The starting design is a 72-residue minibinder that lays its second helix against the helices and a neighbouring strand of a RelE/ParE family toxin, from a type II toxin-antitoxin system of Bacillota.

Target sequence: MAKYRICYTRDAVDDLDSIFDYISEDNRIAAANMLERIENSILKLAGNPRMGSVLPANDLSLVEPGYRRIVVNPYLIFYRIGKDEIFISRILHCRQDWMNLLFETGFENV

Starting binder: MDESDVDFDEIARQDTLIGLLIALKRQGVSWDEDDADRTVYVNLPASGERIRITLFRDEDGEPVVVHERVPA

Folding the sequences together gives this model.
């Protein structure tokens, strides 16, 4: 069974950088632990790419939709499945306006 | 970009792949991933070579980051 390659987009790395800085203001060990939890959850996609929930159909039909998400509370990890890759597009807080953020930015990085 | 534009001491202090990627991003360095082995490549367009950066855990479970120049 082919194992998928995990690819982080620039936007996803920017999101992770912001998450680290935000949590680090209170607790640097907690920030490191959160990023580790996120990474470990993402790595599971390499062997099980369809484990995340498919996003509902919206106006994303103007781009190639197929976004899925997995949850590492309180963060949502948005990704797409390519031929041999999993593209990590965004990592956003569940309270953010993530639908608009995905529509406006995630597609430029593919 | 050439190899001297990258602060590999900062990269080597990272204990996770995500931390390594954030460090590269903060330095303005572009990369290609091969995350099956926790490995990333930094392209050196001037020479046509790449720097392969690998993160693994040693026998004591400690994170270790190494880098080496490789052909493109």
């Amino acid at each position: 069974m082919a194992k998928y390659r995990i690819c982080y987009t620039r936007d996803a790395v920017d999101d992770l950088d912001s998450i680290f800085d935000y949590i680090s203001e209170d607790n640097r060990i907690a920030a490191a632990n959160m990023l580790e939890r996120i990474e470990n959850s993402i790595l599971k996609l390499a062997g099980n790419p369809r484990m995340g929930s498919v996003l509902p159909a919206n106006d994303l039909s103007l781009v190639e939709p197929g976004y899925r998400r997995i949850v590492v509370n309180p963060y949502l990890i948005f990704y797409r499945i390519g031929k041999d890759e999993i593209f990590i597009s965004r990592i956003l807080h569940c309270r953010q306006d993530w639908m608009n953020l995905l529509f406006e930015t995630g597609f430029e990085n593919v | 970009m050439d190899e001297s534009d990258v602060d590999f001491d900062e990269i080597a202090r990272q204990d996770t792949l995500i931390g390594l990627l954030i460090a590269l991003k903060r330095q303005g360095v572009s990369w290609d991933e091969d995350d099956a082995d926790r490995t990333v490549y930094v392209n050196l367009p001037a020479s046509g070579e790449r720097i392969r950066i690998t993160l693994f855990r040693d026998e004591d479970g400690e994170p270790v980051v190494v880098h080496e120049r490789v052909p493109a």

The binder's Leu17, Ile18, Leu21 and Ile22 cover a hydrophobic patch formed by the target's Tyr8, Val13, Leu16 and Leu35. Further along, binder Lys25 and Arg26 meet target Asp14, Asp17 and Asp21. Nothing here is measured; every structure and outcome is a computed prediction.

The first mutant changes binder isoleucine 18 to leucine and leucine 21 to tyrosine. Ile18 touches target Tyr8, Leu16, Leu35 and Glu39, with a backbone hydrogen bond to Glu39, while Leu21 rests against target Tyr8 and Val13. Introduced into this binder, the pair is a large setback for predicted binding. No reliable complex emerges, and the starting design remains the incumbent, the best so far. Altered branching or added bulk may fit the patch poorly.

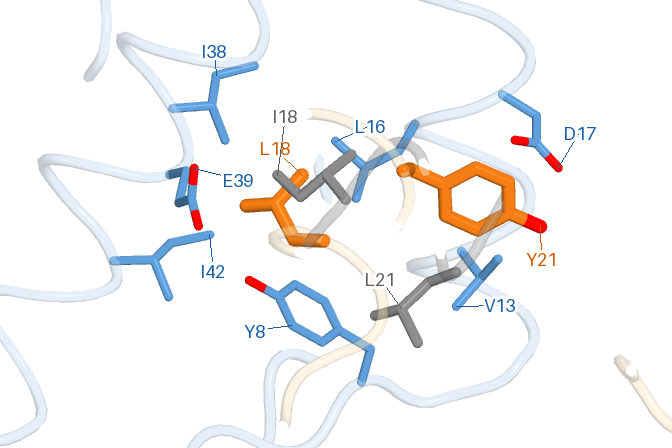
Isoleucine 18 to leucine and leucine 21 to tyrosine near target Tyr8, Val13 and Glu39, with old side chains gray, new ones orange and target residues blue. Only one of the repeated predictions is pictured each time, with dashes for its possible hydrogen bonds; the text follows the consensus of the predictions, so the two can differ.

The next mutant takes lysine 25 to phenylalanine and aspartate 37 to asparagine. Lys25 touches target Val13 and forms salt bridges with Asp14 and Asp17; binder Asp37 has no lasting contact. Against the target, these edits make for an essentially unchanged binder in the prediction, and are not kept. Phe25 lies across target Arg10, Val13, Asp14 and Asp17, perhaps offsetting the loss of the salt bridges and of binder Ile18's backbone hydrogen bond.

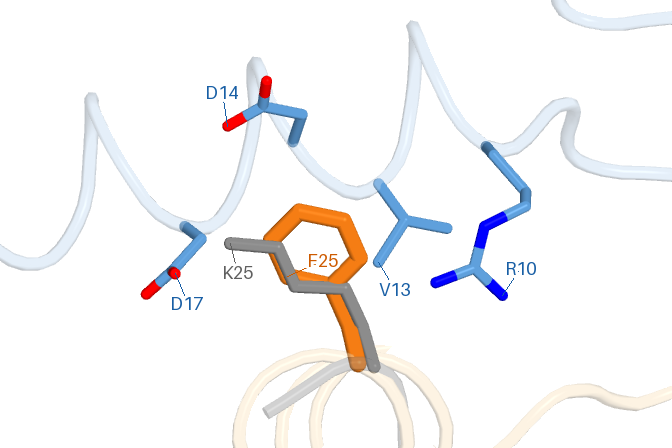
Lysine 25 to phenylalanine beside target Arg10, Val13, Asp14 and Asp17.

Isoleucine 18 to methionine, on the hydrophobic patch, comes with arginine 38 to phenylalanine, at a strand position that grazes target Glu39 and Leu43. According to the structural model, the combination sharply decreases binding. The binder cannot be placed with confidence, so it is unclear whether the flexible methionine or the lost charge is responsible.

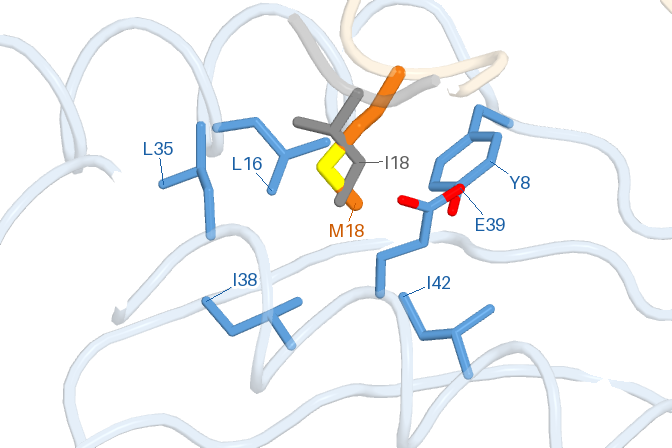
Isoleucine 18 to methionine among target Tyr8, Leu16, Leu35 and Glu39.

Leucine 21 to valine shortens a side chain touching target Tyr8 and Val13, and aspartate 34 to serine alters a loop residue that brushes target Arg5. For this mutant, predicted affinity falls far below the incumbent's. No dependable arrangement is found; valine may reach the patch less well, and it is generally a poorer helix former than leucine.

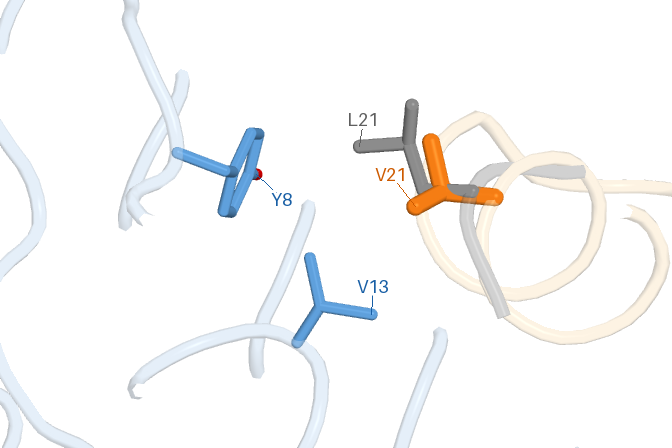
Leucine 21 to valine beside target Tyr8 and Val13.

Another mutant combines isoleucine 18 to valine, glycine 19 to arginine and glutamate 33 to proline. Ile18 sits on the patch, Gly19 has no regular partner, and Glu33 touches target Cys7. With these edits included, the binder is expected to underperform the incumbent badly. Its position is unresolved. A large, charged residue next to the patch could be the trouble, but no edit is tested alone.

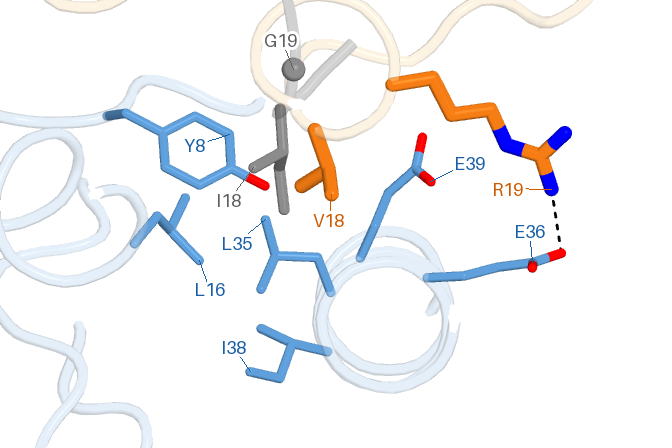
Isoleucine 18 to valine and glycine 19 to arginine near target Leu35, Glu36 and Glu39.

Next come leucine 17 to isoleucine, isoleucine 18 to proline, lysine 25 to phenylalanine and glutamate 33 to isoleucine. Leu17 and Ile18 both touch target Tyr8 and hydrogen-bond through their backbones to Glu39; Lys25 pairs with target Asp14 and Asp17, and Glu33 meets target Cys7. The set likely favors complex formation, by the prediction, and this mutant becomes the incumbent.

Ile17 keeps the bond to target Glu39. Pro18, lacking an amide hydrogen, loses its bond but still touches target Tyr8, Leu16 and Glu39. Phe25 spreads over the same surface as before, and Ile33 reaches target Tyr8. Binder Thr16 and Ile22 pick up target Glu36 and Leu35, respectively. Proline may steady the start of the helix, though the credit cannot be divided.

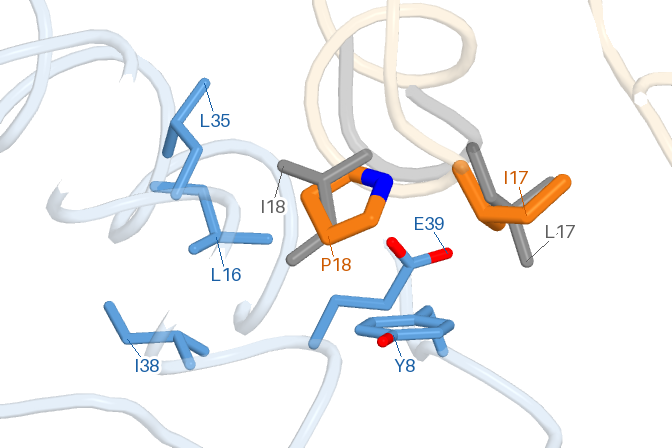
Isoleucine 18 to proline and leucine 17 to isoleucine near target Tyr8, Leu16 and Glu39.

A loop mutant changes isoleucine 33 to proline, aspartate 34 to glycine and aspartate 37 to asparagine. Ile33 touches target Tyr8, Asp34 skims target Arg5, and Asp37 has no stable partner. Introduced together, these edits are a predicted improvement for binding, and all are carried forward.

None of the new residues holds a contact, but the binder shifts. Its Trp31 and Val64 gain target Thr9 and its Asp58 forms a salt bridge with target Arg80, while Phe25 leaves target Arg10, Val13 and Asp14. The benefit seems indirect, perhaps arising from a reshaped, less acidic loop.

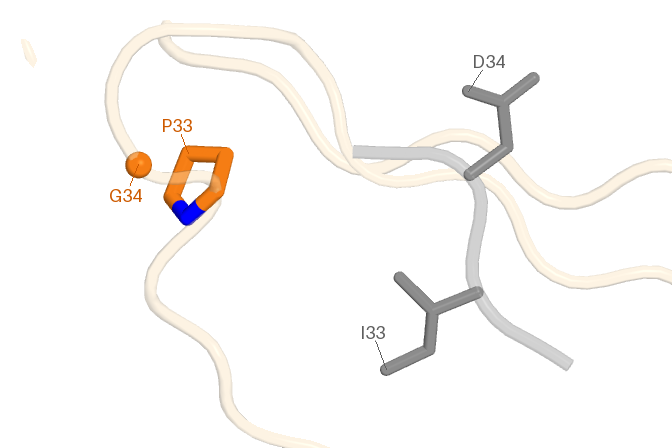
Isoleucine 33 to proline and aspartate 34 to glycine, with the earlier binder laid onto the mutant's pose and no target residue near enough to draw.

Aspartate 15 to histidine is paired with proline 18 to leucine. Asp15 lightly meets target Glu39, and Pro18 now rests on target Leu16, Leu35 and Glu39. Against the target, the pair makes for a much worse predicted binder, with no convincing placement. Leucine may be the wrong shape for position 18, although once again it has a companion edit.

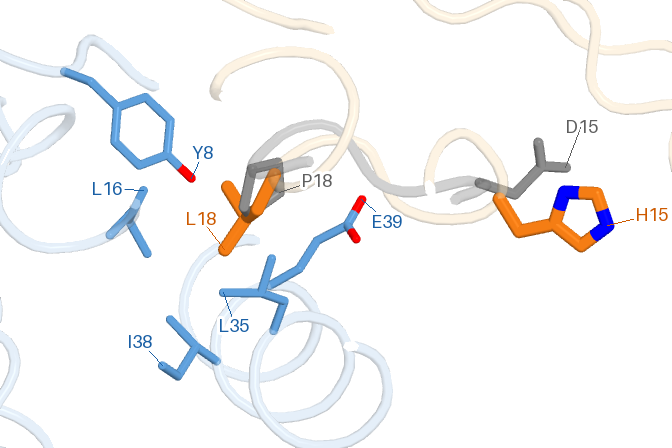
Proline 18 to leucine and aspartate 15 to histidine near target Leu16, Leu35 and Glu39.

The following mutant carries isoleucine 11 to valine, arginine 26 to proline, aspartate 58 to isoleucine and valine 65 to leucine. Ile11 touches target Phe20, and Arg26 bridges to target Asp17 and Asp21. Asp58 engages target Arg80 and Phe87, and Val65 pairs backbone to backbone with target Tyr8. According to the structural model, these edits greatly decrease binding. No clear complex forms, plausibly because salt bridges are removed and proline disturbs the later part of the helix.

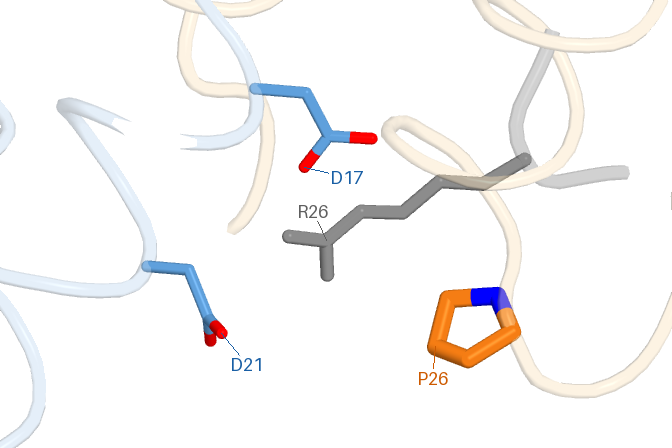
Arginine 26 to proline, laid onto the incumbent's pose beside target Asp17 and Asp21.

Isoleucine 17 to tyrosine, isoleucine 22 to histidine and tryptophan 31 to leucine are tried together. Ile17 bonds to target Glu39, Ile22 touches target Leu16, Asp17 and Leu35, and Trp31 covers target Thr9, Arg10 and Val13. For this mutant, computed affinity falls steeply relative to the incumbent. The docking is uncertain; a polar histidine on the patch and the loss of tryptophan's broad ring are both possible causes.

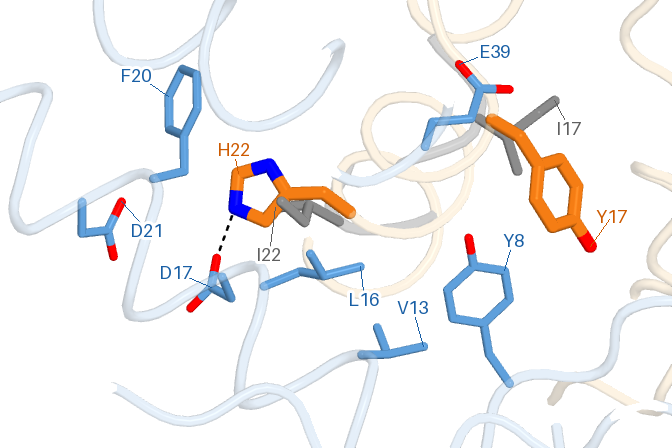
Isoleucine 22 to histidine and isoleucine 17 to tyrosine near target Leu16, Asp17 and Glu39.

The next set is glutamate 3 to leucine, isoleucine 11 to valine, proline 18 to valine and isoleucine 22 to valine. Glu3 has no consistent contact, Ile11 meets target Phe20, and Pro18 and Ile22 share target Leu16 and Leu35. As long as all are included, the binder is predicted to trail the incumbent by a wide margin.

Val18 touches target Tyr8, Leu16, Leu35 and Glu39 and restores the backbone bond, but Val11 loses target Phe20 and Val22 loses target Leu35. The binder shifts, bringing Phe25 onto target Val13, Asp14 and Asp17 while giving up the gains at target Thr9 and Arg80. Those losses may outweigh whatever Val18 offers.

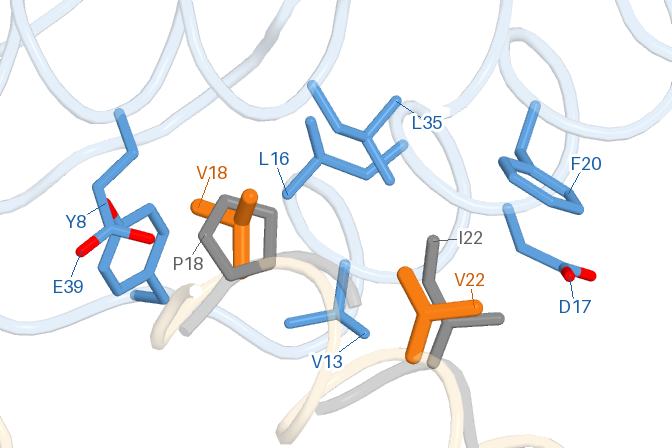
Proline 18 to valine and isoleucine 22 to valine among target Tyr8, Leu16, Leu35 and Glu39.

Proline 18 to isoleucine and glycine 34 to aspartate restore starting residues, replacing one that sits on the patch and one with no settled contact. In the model, this reversal likely disfavors complex formation, and strongly. It yields no trustworthy contacts to explain why, but the starting design accommodates both residues, so their effect probably depends on context.

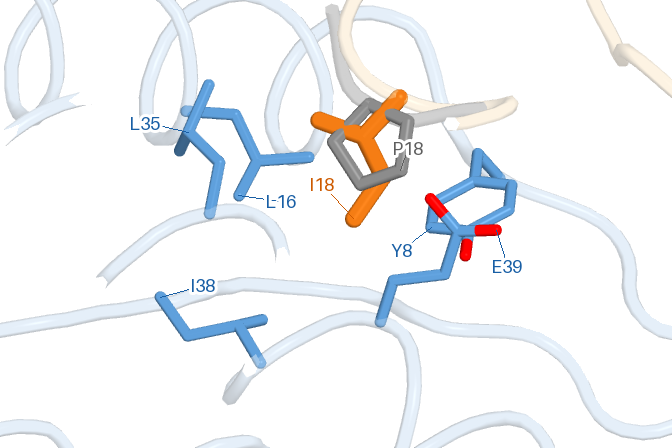
Proline 18 to isoleucine among target Tyr8, Leu16, Leu35 and Glu39.

Valine 6 to leucine and glutamine 14 to serine accompany isoleucine 17 to leucine and isoleucine 22 to alanine. Val6 has no regular partner, Gln14 touches target Ala32, Ile17 holds target Glu39, and Ile22 lies on the patch. Introduced into the incumbent, the edits are a major setback for modelled binding. The binder finds no definite seat, possibly because alanine leaves target Leu16 and Leu35 poorly covered.

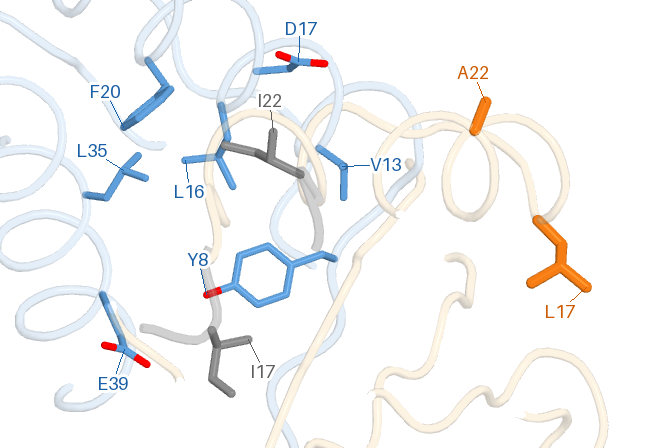
Isoleucine 22 to alanine and isoleucine 17 to leucine, laid onto the incumbent's pose near target Leu16, Leu35 and Glu39.

Another mutant has valine 6 to lysine, isoleucine 11 to alanine and arginine 26 to alanine. Of these, Ile11 contacts target Phe20 and Arg26 pairs with target Asp17 and Asp21. Against the target, the edits are predicted to make for a far worse binder. No secure pose results. Alanine can neither form arginine's salt bridges nor match isoleucine's reach, and either loss could matter.

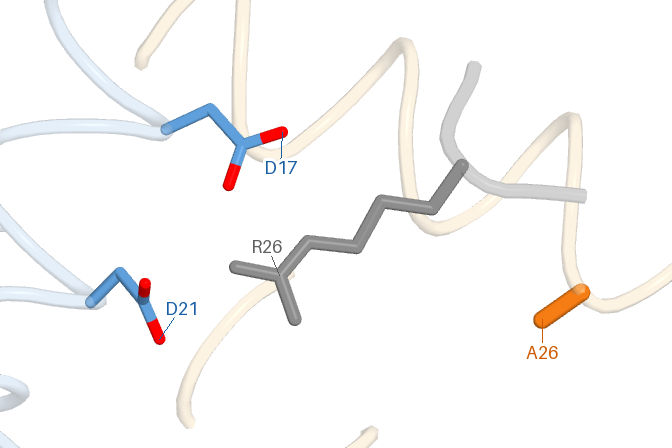
Arginine 26 to alanine, laid onto the incumbent's pose beside target Asp17 and Asp21.

Threonine 16 to valine, glycine 19 to tyrosine, arginine 26 to glutamate and phenylalanine 56 to valine follow. Thr16 touches target Glu36 and Glu39, Gly19 grazes target Leu35, Arg26 holds its salt bridges, and Phe56 leans on target Cys7. According to the structural model, the set severely decreases binding and leaves the complex ill defined. Repulsion between the binder's Glu26 and the target's aspartates is a plausible contributor.

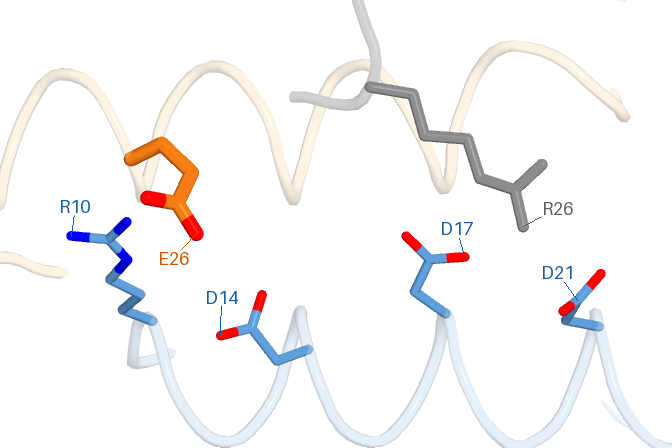
Arginine 26 to glutamate, laid onto the incumbent's pose near target Asp14, Asp17 and Asp21.

Glutamine 14 to phenylalanine and threonine 16 to arginine are combined with proline 18 to valine. Gln14 meets target Ala32, Thr16 meets target Glu36 and Glu39, and Pro18 sits on the patch. For this mutant, expected affinity falls far short of the incumbent's, with no reliable placement. The bulkier loop residues may crowd the approach to the target's helix.

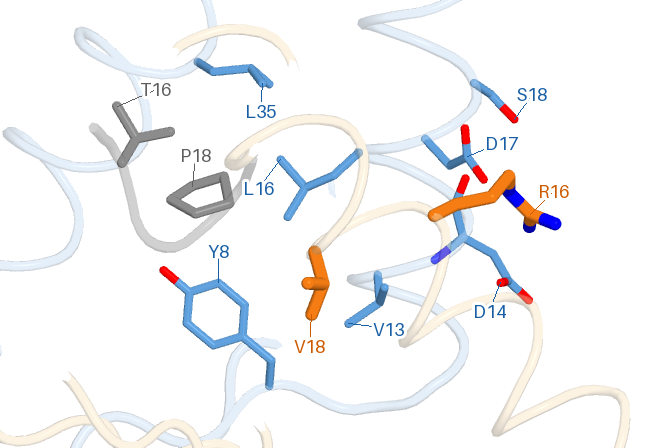
Threonine 16 to arginine and proline 18 to valine, laid onto the incumbent's pose near target Tyr8, Leu16 and Leu35.

Proline 18 to valine is also paired with valine 66 to serine. Pro18 touches target Leu16, Leu35 and Glu39, and Val66 lies against target Arg5 and Cys7. With both edits included, the binder is predicted to outbind the incumbent, and it takes over.

Val18 keeps proline's partners and adds target Tyr8 and the backbone bond to Glu39, while Ser66 retains only target Arg5. Binder Phe56 gains target Arg5 and Val64 gains target Tyr8, though Leu21 loses target Val13 and Ile22 loses target Leu35. Valine's packing and hydrogen bond may help, in which case its earlier failures would reflect the surrounding sequence, but a contribution from serine cannot be excluded.

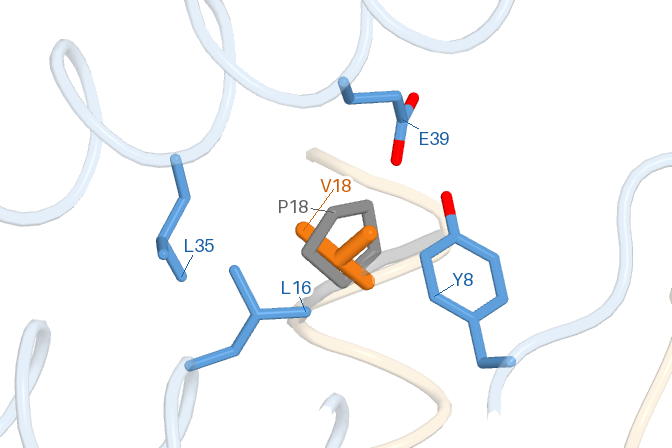
Proline 18 to valine among target Tyr8, Leu16, Leu35 and Glu39.

That mutant is the best design overall: MDESDVDFDEIARQDTIVGLLIALFRQGVSWDPGDANRTVYVNLPASGERIRITLFRDEDGEPVVSHERVPA

It is predicted to bind far better than the start, through a confidently modelled interface. Its net edits are leucine 17 to isoleucine, isoleucine 18 to valine, lysine 25 to phenylalanine, glutamate 33 to proline, aspartate 34 to glycine, aspartate 37 to asparagine and valine 66 to serine.

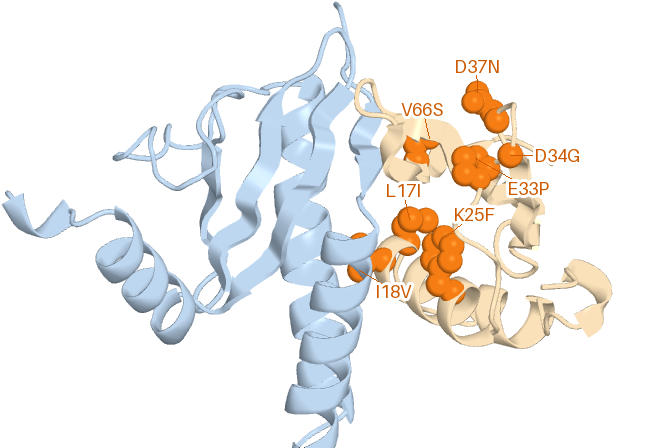
The whole final complex, with the target pale blue, the binder pale orange and side chains that differ from the start as orange spheres.

The predictions favor a binder helix that presents aliphatic side chains to the target's Tyr8, Leu16 and Leu35, here through Val18, Leu21 and Ile22, with a polar anchor at each end. The backbones of binder Ile17 and Val18 bond to target Glu39, with binder Thr16 alongside, and the positive Arg26 pairs with target Asp17 and Asp21. Beyond the helix, the binder's aromatic Trp31 covers target Thr9, Arg10 and Val13. Binder Val65 pairs with the backbone of target Tyr8, while binder Phe56, Val64, Ser66 and His67 line that strand, and the acidic Asp58 and Glu59 meet target Arg80. Position 25 appears not to need a charge, and Pro33, Gly34 and Asn37 are favored as a group despite lacking steady contacts.

The predictions disfavor mutants that shorten binder positions 11, 21 or 22, put tyrosine at 21 or histidine at 22, enlarge Gly19, replace Arg26, or place leucine or methionine at 18. Each of these cautions comes from combined edits, so none is established alone. Together they point toward keeping the hydrophobic patch snugly covered, the target's acidic residues paired and its strand engaged.